# Side-chain swaps in a nanobody modelled against a ubiquitin-like protease domain from *Panicum hallii*

## The target and its site

The target is a ubiquitin-like protease family profile domain-containing protein from the grass *Panicum hallii*; the sequence used may be one domain of it. Proteases of this family typically cut ubiquitin-like proteins from their precursors or partners.

Target sequence: MEFSPKMVIAPVLIHWHWCMYVWDFGRNKIIVLDPMDMPLGEEYMATKHRHSVSIMRAAMQEAKQRYFPNTPANMETWGIEYLTVFEARQHYIRSVRHVLREIL

The binder is a nanobody, a single antibody domain that makes contact mainly through three loops, CDR1, CDR2 and CDR3.

Starting binder sequence: QVQLQESGGGLVQAGGSLRLSCAASGTTYRIYIMGWYRQAPGKEREFVATIEIRGIALYADSVKGRFTISRDNAKNTVYLQMNSLKPEDTAVYYCAVVIRRGRWEAYWGQGTQVTVSS

Modelled complex:
Amino acid sequence: MEFSPKMVIAPVLIHWHWCMYVWDFGRNKIIVLDPMDMPLGEEYMATKHRHSVSIMRAAMQEAKQRYFPNTPANMETWGIEYLTVFEARQHYIRSVRHVLREIL
Amino acid sequence: QVQLQESGGGLVQAGGSLRLSCAASGTTYRIYIMGWYRQAPGKEREFVATIEIRGIALYADSVKGRFTISRDNAKNTVYLQMNSLKPEDTAVYYCAVVIRRGRWEAYWGQGTQVTVSS
Repeated sequence: MEFSPKMVIAPVLIHWHWCMYVWDFGRNKIIVLDPMDMPLGEEYMATKHRHSVSIMRAAMQEAKQRYFPNTPANMETWGIEYLTVFEARQHYIRSVRHVLREIL
Repeated sequence: QVQLQESGGGLVQAGGSLRLSCAASGTTYRIYIMGWYRQAPGKEREFVATIEIRGIALYADSVKGRFTISRDNAKNTVYLQMNSLKPEDTAVYYCAVVIRRGRWEAYWGQGTQVTVSS
């Protein structure tokens, strides 16, 4: 399959717990999936992931420029969404079903 | 059922200090995250600080440098040392803990009042 991304998925180890970051090119969003997130709220999640998201955003922009230079995406402008596992399954099941099962 | 007992709240003058404590009981499971949230009248509950079982601490920007969170894993107790208190810190402070019992679950205390006078 030519890698013309609708989504790119990266597992990320945060404080020794696995999370998943999704670059959704259809919505220009970075989606953070952290299984420990649902009881603690968005400010906690933003604080927890701030540094890691910054690093991964820059890395993905570099990868896009190197491997897909003709794809028009500027990930520095992309917003961040924090989804529960349940919400992620509702929105992304067709695209990331296999990976979500392994993480969840 | 997990029970959380907060203590240490009260009235203090601006610039003063308080130390909050919260003891968790009613579970044999490890408590992975312990922390504090606060809610002022008419405002939404906000994150203050959390500490993970291995000691990794996170702080809201508004309290960083003034508040220190710590935990005693043997007692399942979390502490919040609050220094250089400001009237803006006035709120009900809620203890929170996260355990894993098949899934990640959070439990909340009843809250303790902190009032900082000018």

Numbering runs sequentially along each chain and follows no antibody scheme. Every structure here is a computed model, and each effect on binding comes from a computational interface score, not from an experiment.

The site on the target has three parts. H15, W16 and H17 form one edge. The loop from P35 to L40 is largely greasy, with M36, M38, P39 and L40 exposed and D37 as its one acid. A helical stretch supplies E43, Y44, T47, K48 and R50, which mix charge with an aromatic ring and a small polar side chain.

In the starting model, binder I33 (CDR1) rests against target M36 and L40. In CDR2, T50 meets Y44, E52 hydrogen-bonds to H15, R54 lies against W16, I56 covers H15, and L58 spans H15, Y44, T47 and K48. In CDR3, V98 touches L40, W104 sits against H17 and M36, and A106 meets P39. The framework adds Y37 and W108 at L40, F47 on the helix, and a salt bridge from D61 to R50.

## CDR1 and the end of CDR3, facing H17 and P39

The first candidate carries Y32R + A106L. Binder Y32 has no steady partner on the target, while A106 offers only a small methyl group to P39. The pair is predicted to strengthen binding and becomes the working design. L106 now reaches L40 as well as P39, and R32 makes slight contact with H17. The larger greasy side chain at 106 probably suits this loop, though the two swaps are not separated.

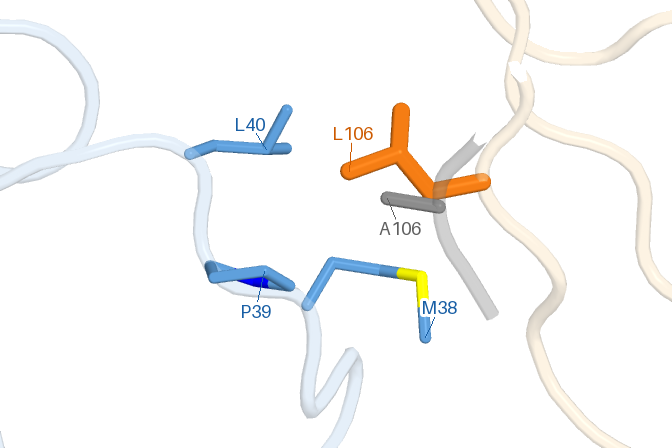
Close-up of A106L, with the old side chain gray, the new one orange and target residues M38, P39 and L40 blue. The close-ups each come from a single predicted structure, whose polar contacts are dashed; a bond that most other predictions lack is treated as absent in the text.

## CDR2 alongside its neighbours

Next come I33V + T50A + R54W + Y59F. Before the change, I33 lies on M36, T50 on Y44 and R54 on W16, and Y59 only grazes T47. Together the swaps are predicted to weaken binding, so the working design stays. All four new side chains keep their predecessors' partners, and E52 even gains a hydrogen bond to Y44. The contacts therefore do not explain the loss.

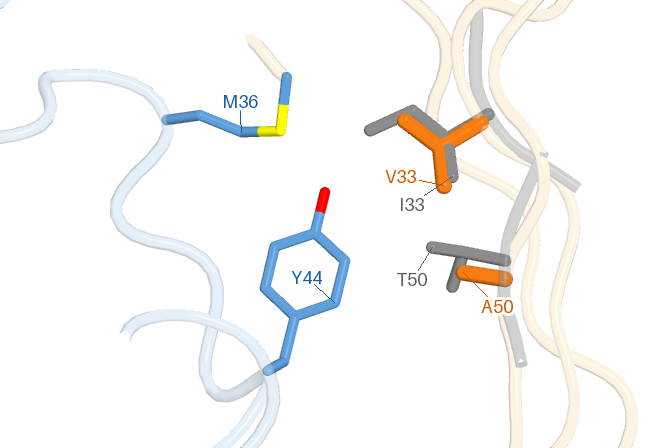
Close-up of I33V and T50A, with target residues M36 and Y44.

Y59N + L106F tests the light contact at T47 together with the leucine that covers P39 and L40. This candidate, too, is predicted to bind less well than the working design, which is kept. N59 still brushes T47, and F106 holds P39 and L40 while adding D37. Elsewhere, W104 lets go of M38. The bulkier ring may disturb its surroundings, but Y59N could also contribute.

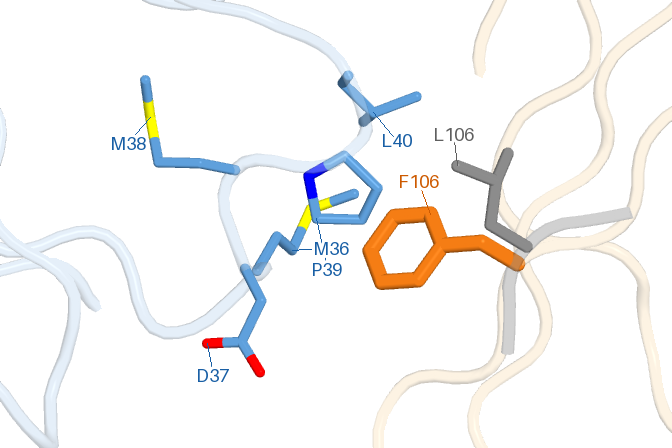
Close-up of L106F, with target residues M36, D37, M38, P39 and L40.

The following candidate combines I33S + I56V + Y59F + L106H. The residues replaced are I33 on M36, I56 on H15, Y59 at the edge of T47, and L106 on P39 and L40. Binding is predicted to weaken, and the working design is unchanged. H106 gains hydrogen bonds to D37, including its backbone, but loses L40. S33 has only faint contact with M36, M38 and Y44. V56 stays on H15, and W104 again leaves M38. New polar bonds apparently do not repay the lost greasy contact, although no single swap can be blamed.

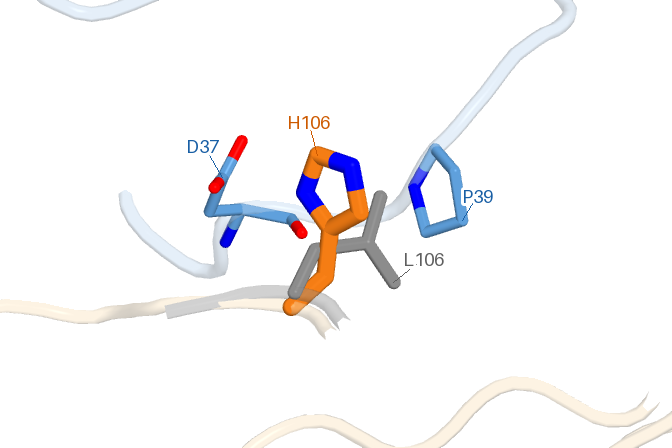
Close-up of L106H, with the old binder laid onto the new pose and target residues D37 and P39.

I33L + I53R + I56F + I99V also spans all three loops. I33 touches M36 and I56 touches H15, whereas I53 and I99 have no steady target contact. This set is predicted to strengthen binding and is carried forward as the working design. L33 now lies against Y44, and F56 keeps H15 with an aromatic ring. R53 and V99 remain without partners. Nearby, R32 settles on H17, V98 reaches M38, and W104 hydrogen-bonds to the backbone of P35. The fuller contact around the methionine loop may account for the gain, but the share of each swap is unknown.

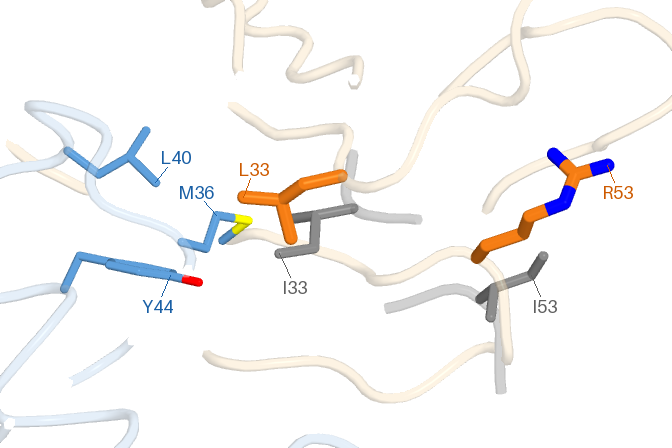
Close-up of I33L and I53R, with target residues M36, L40 and Y44.

## CDR1 and CDR3 around the methionine loop

R32Y + L33I + F56I + L106A returns four positions to their starting residues. In the working design, R32 hydrogen-bonds to H17 but lies near the like-charged K48. L33 meets Y44, F56 meets H15, and L106 covers M38, P39 and L40. The combination is predicted to weaken binding, so it is set aside. Y32 finds no steady partner, A106 keeps only P39, and W104 loses both M38 and its bond to P35. I33 regains M36 and L40, and I56 still touches H15. Less greasy cover on the loop is a plausible cause.

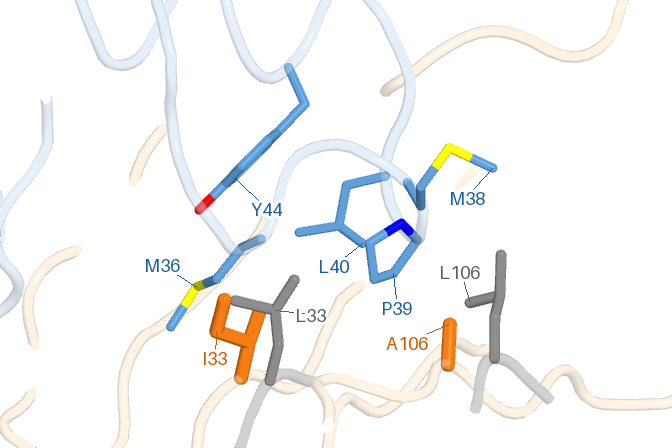
Close-up of L33I and L106A, with target residues M36, M38, P39, L40 and Y44.

Another candidate joins R32Y + Y59E + V98L + L106S. Here V98 touches M36, M38 and L40, L106 covers M38, P39 and L40, R32 holds H17, and Y59 skims T47. A large drop in binding is predicted, and the working design remains. Y32 this time keeps the hydrogen bond to H17 and adds M36, so lost contact at 32 is not the explanation. S106 touches nothing steadily, L98 retains only M36, and W104 loses M38 and P35. E59 still skims T47. Small, polar serine seems poorly matched to the greasy loop, though it is one of four changes.

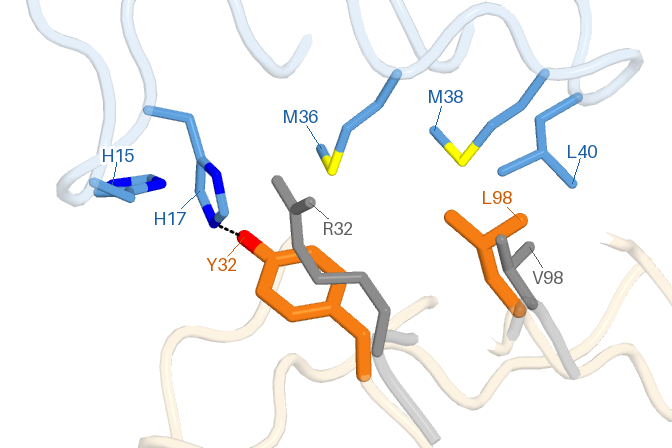
Close-up of R32Y and V98L, with target residues H15, H17, M36, M38 and L40.

R30K is a lone swap in CDR1, at a residue with no steady target contact. Predicted binding is essentially unchanged, and the working design is retained. K30 also stands clear of the target. Swapping one positive side chain for another away from the interface would be expected to matter little.

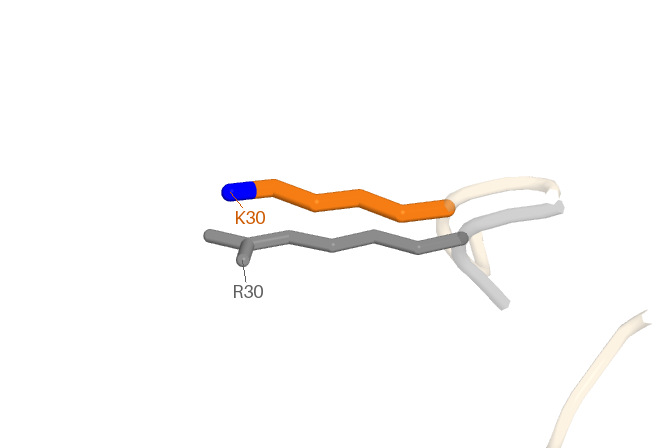
Close-up of R30K, with no target residue near enough to be drawn.

## The CDR2 strand over H15 and the helix

R32E + L58P reverses a charge in CDR1 and reshapes a greasy contact in CDR2. R32 is bonded to H17 near K48, and L58 lies across Y44, T47 and K48. The pair is predicted to weaken binding, leaving the working design in place. E32 has no steady partner, even though its charge is opposite to that of K48. P58 keeps only T47, F56 picks up K48, and V98 loses L40. The smaller greasy surface at 58 probably costs something, but E32 may share the blame.

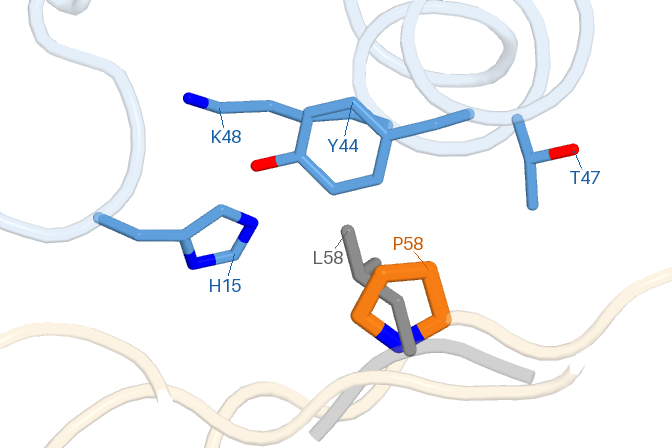
Close-up of L58P, with target residues H15, Y44, T47 and K48.

V98Y stands alone, replacing the compact valine that touches M36, M38 and L40. The model expects weaker binding, so valine stays in the working design. Y98 gains a hydrogen bond to the backbone of M36 and keeps contact with M36 and L40, but loses M38. W104 also loses M38, while L33 gains L40. The larger ring may crowd this part of the loop, at a cost its new bond does not cover.

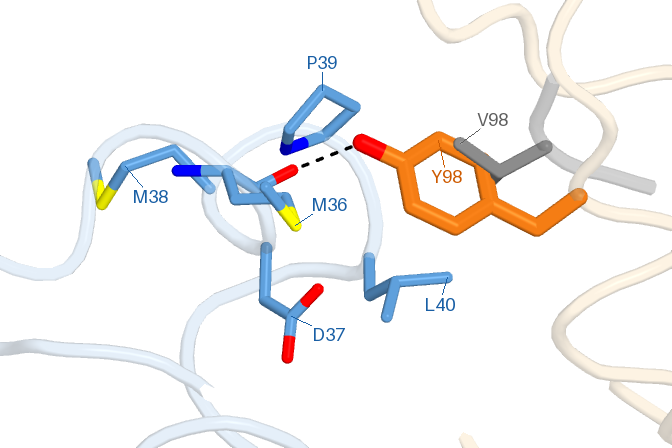
Close-up of V98Y, with target residues M36, D37, M38, P39 and L40.

With T50I + Y59S, the small T50 on Y44 becomes a larger aliphatic residue, and Y59 at T47 becomes a short polar one. Binding is predicted to weaken, and neither swap is kept. I50 holds Y44 and adds L40, while S59 still only grazes T47. However, L33 moves from Y44 to M36, and R32 no longer rests on H17. The extra bulk at 50 may displace its neighbours, though Y59S clouds that reading.

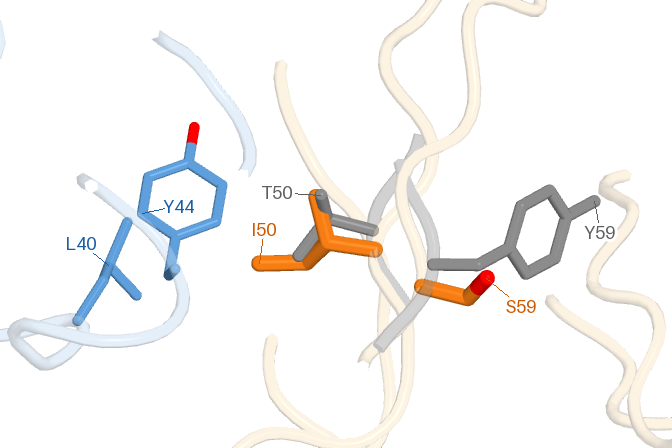
Close-up of T50I and Y59S, with target residues L40 and Y44.

A57P is another lone swap, in CDR2, where A57 has no steady contact with the target. It is predicted to strengthen binding, and P57 enters the working design. P57 makes no steady contact either, but L33 gains L40 and L58 gains H15. Because proline restricts the backbone, it may favor a loop shape that helps these neighbours.

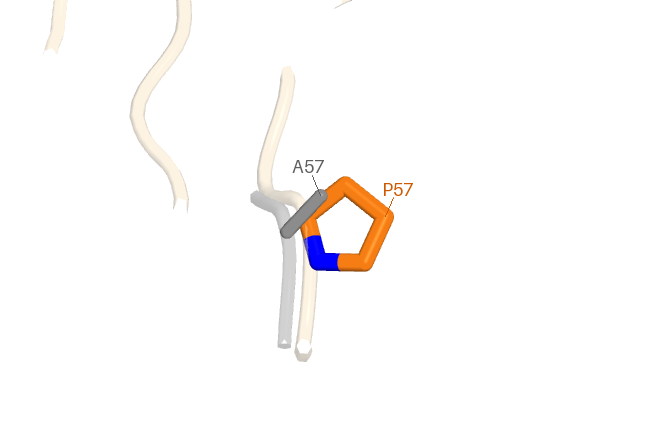
Close-up of A57P, with no target residue near enough to be drawn.

F56L + L58I + E105D + L106I makes four conservative changes. F56 covers H15, L58 spans H15, Y44, T47 and K48, E105 lightly meets M38, and L106 touches M38, P39 and L40. Even so, predicted binding falls sharply, and the working design stands. L56 has no steady contact, and I58 loses Y44. D105 and I106 keep their predecessors' partners. Loss of the aromatic ring on H15 is one likely contributor among the four swaps.

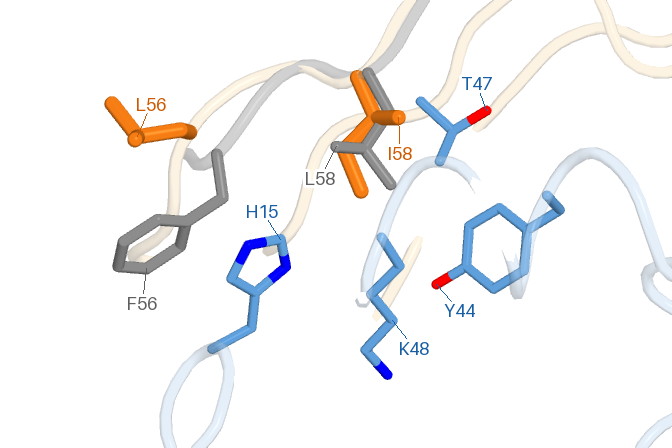
Close-up of F56L and L58I, with target residues H15, Y44, T47 and K48.

## From H17 across to the P35–M38 loop

R32G + E105Q removes one charged side chain and neutralizes another. R32 bonds to H17, touches M36 and sits near K48; E105 makes light contact with M38. The prediction is weaker binding, and the working design is kept. G32 has no side chain to reach the target, while Q105 preserves the faint touch on M38. E52 gains a hydrogen bond to H17, but V98 loses L40. The missing side chain at 32 is a reasonable explanation, though E105Q is not ruled out.

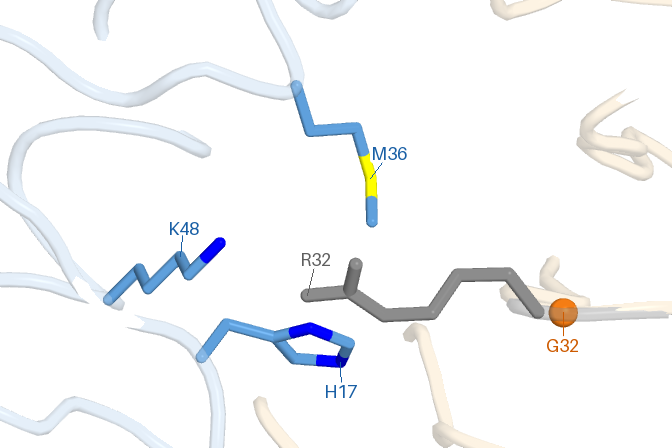
Close-up of R32G, with target residues H17, M36 and K48.

F56T changes only the aromatic residue over H15. This swap, too, is predicted to weaken binding, and F56 remains. T56 still touches H15, but R32 loses M36 and L33 loses L40. R32 also moves away from K48, which should ease a like-charge clash yet brings no net benefit. A smaller, more polar side chain probably covers the histidine less well.

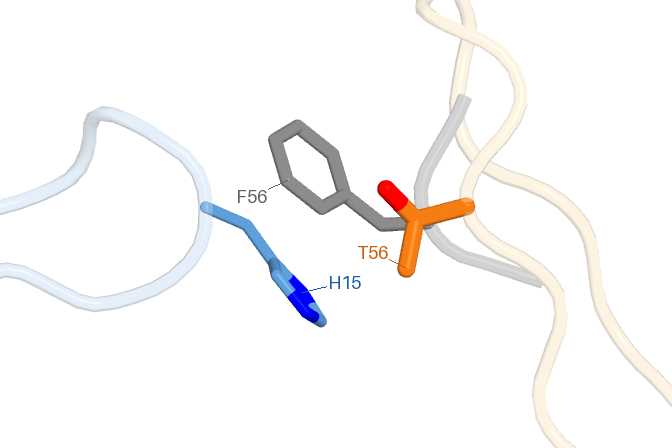
Close-up of F56T, with target residue H15.

V98W + W104M exchanges sizes within CDR3. V98 touches M36, M38 and L40; W104 hydrogen-bonds to the backbone of P35 and lies on M36 and M38. Binding is predicted to weaken greatly, and both original residues stay. W98 loses M36, M104 has only slight contact with it, and R32 loses H17 and M36. A large aromatic residue at 98 does not appear to replace the one lost at 104, though the two effects are not separated.

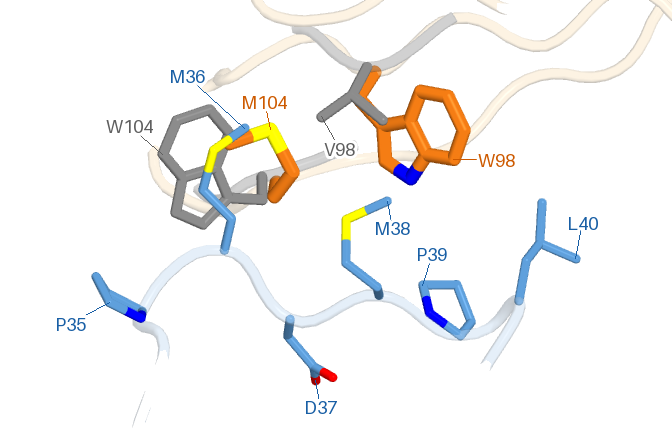
Close-up of V98W and W104M, with target residues P35, M36, D37, M38, P39 and L40.

W104R tests that tryptophan position alone. Weaker binding is predicted, so W104 stays in the working design. Yet R104 keeps the bond to the P35 backbone and the contacts with M36 and M38; the listed loss is V98 from L40. A charged, non-aromatic side chain may simply suit the methionines less well than tryptophan.

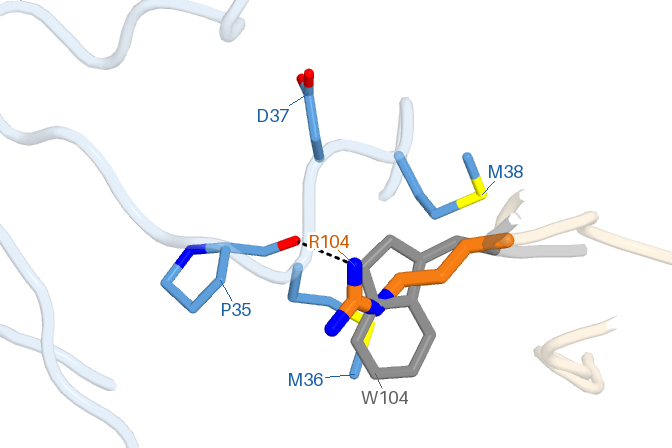
Close-up of W104R, with target residues P35, M36, D37 and M38.

R32Y + L33G + Y59E + L106I affects CDR1, CDR2 and CDR3 together. R32 holds H17 and M36 near K48, L33 lies on L40 and Y44, Y59 grazes T47, and L106 covers M38, P39 and L40. Predicted binding is much weaker, and the working design is unchanged. Y32 and G33 have no steady partners, E59 stays at the margin of T47, and I106 keeps only P39. The lost greasy contact at 33 and 106 likely contributes, but the swaps cannot be ranked.

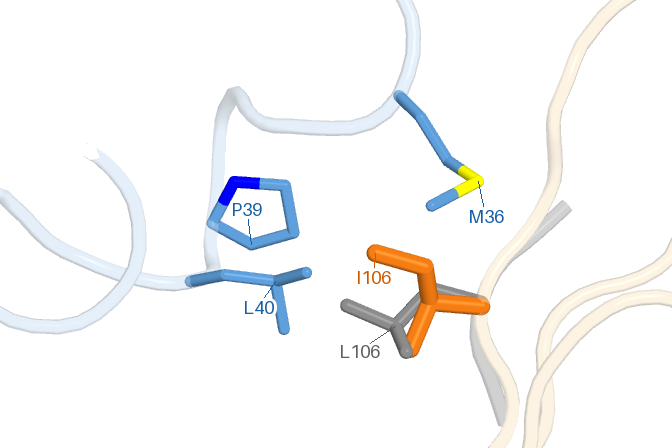
Close-up of L106I, with the old binder laid onto the new pose and target residues M36, P39 and L40.

## The final interface and what this target wants

The working design that introduced A57P is the overall best. It is predicted to bind far better than the starting binder, from which it differs by Y32R, I33L, I53R, I56F, A57P, I99V and A106L.

Final binder sequence: QVQLQESGGGLVQAGGSLRLSCAASGTTYRIRLMGWYRQAPGKEREFVATIERRGFPLYADSVKGRFTISRDNAKNTVYLQMNSLKPEDTAVYYCAVVVRRGRWELYWGQGTQVTVSS

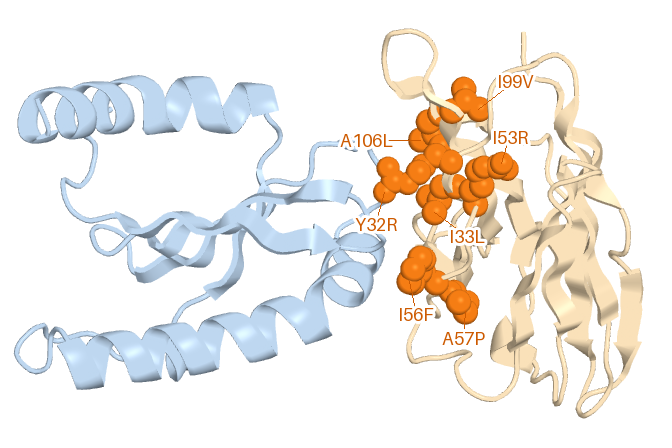
The whole final complex, with the target pale blue, the binder pale orange and the side chains that differ from the start shown as orange spheres.

The predictions favor a binder that covers the target's M36–L40 loop with well-fitted greasy side chains. At 106, leucine is the best residue tried; the alanine, serine, histidine, phenylalanine and isoleucine versions all fall behind, though always alongside other swaps. At 104, tryptophan is favored, and the lone change to arginine supports keeping it. At 98, compact valine is preferred, with the lone tyrosine swap as the clearest evidence against more bulk. Leucine at 33 belongs to the best design, but its own effect is never isolated.

Over H15, an aromatic residue at 56 is favored, and the lone threonine swap argues against a small polar one. Leucine at 58 gives broad contact with H15 and the helix; proline and isoleucine appear only in weaker combinations. Small threonine at 50 is likewise the best residue tried, without a test of its own.

Arginine at 32 can bond to H17, but its nearness to K48 is a possible cost, and its benefit is not isolated. Y59 is best left alone on present evidence, since every candidate that changes it is predicted to be weaker, always with other swaps present. Away from direct contact, proline at 57 is favored on its own, while lysine at 30 does about as well as arginine.

The main things to avoid are losing greasy cover at 106, adding bulk at 98, and giving up the aromatic residues at 56 and 104. A new hydrogen bond is not enough by itself: Y98 gains one and is still predicted to bind less well. Retained contacts are no guarantee either, as W104R shows.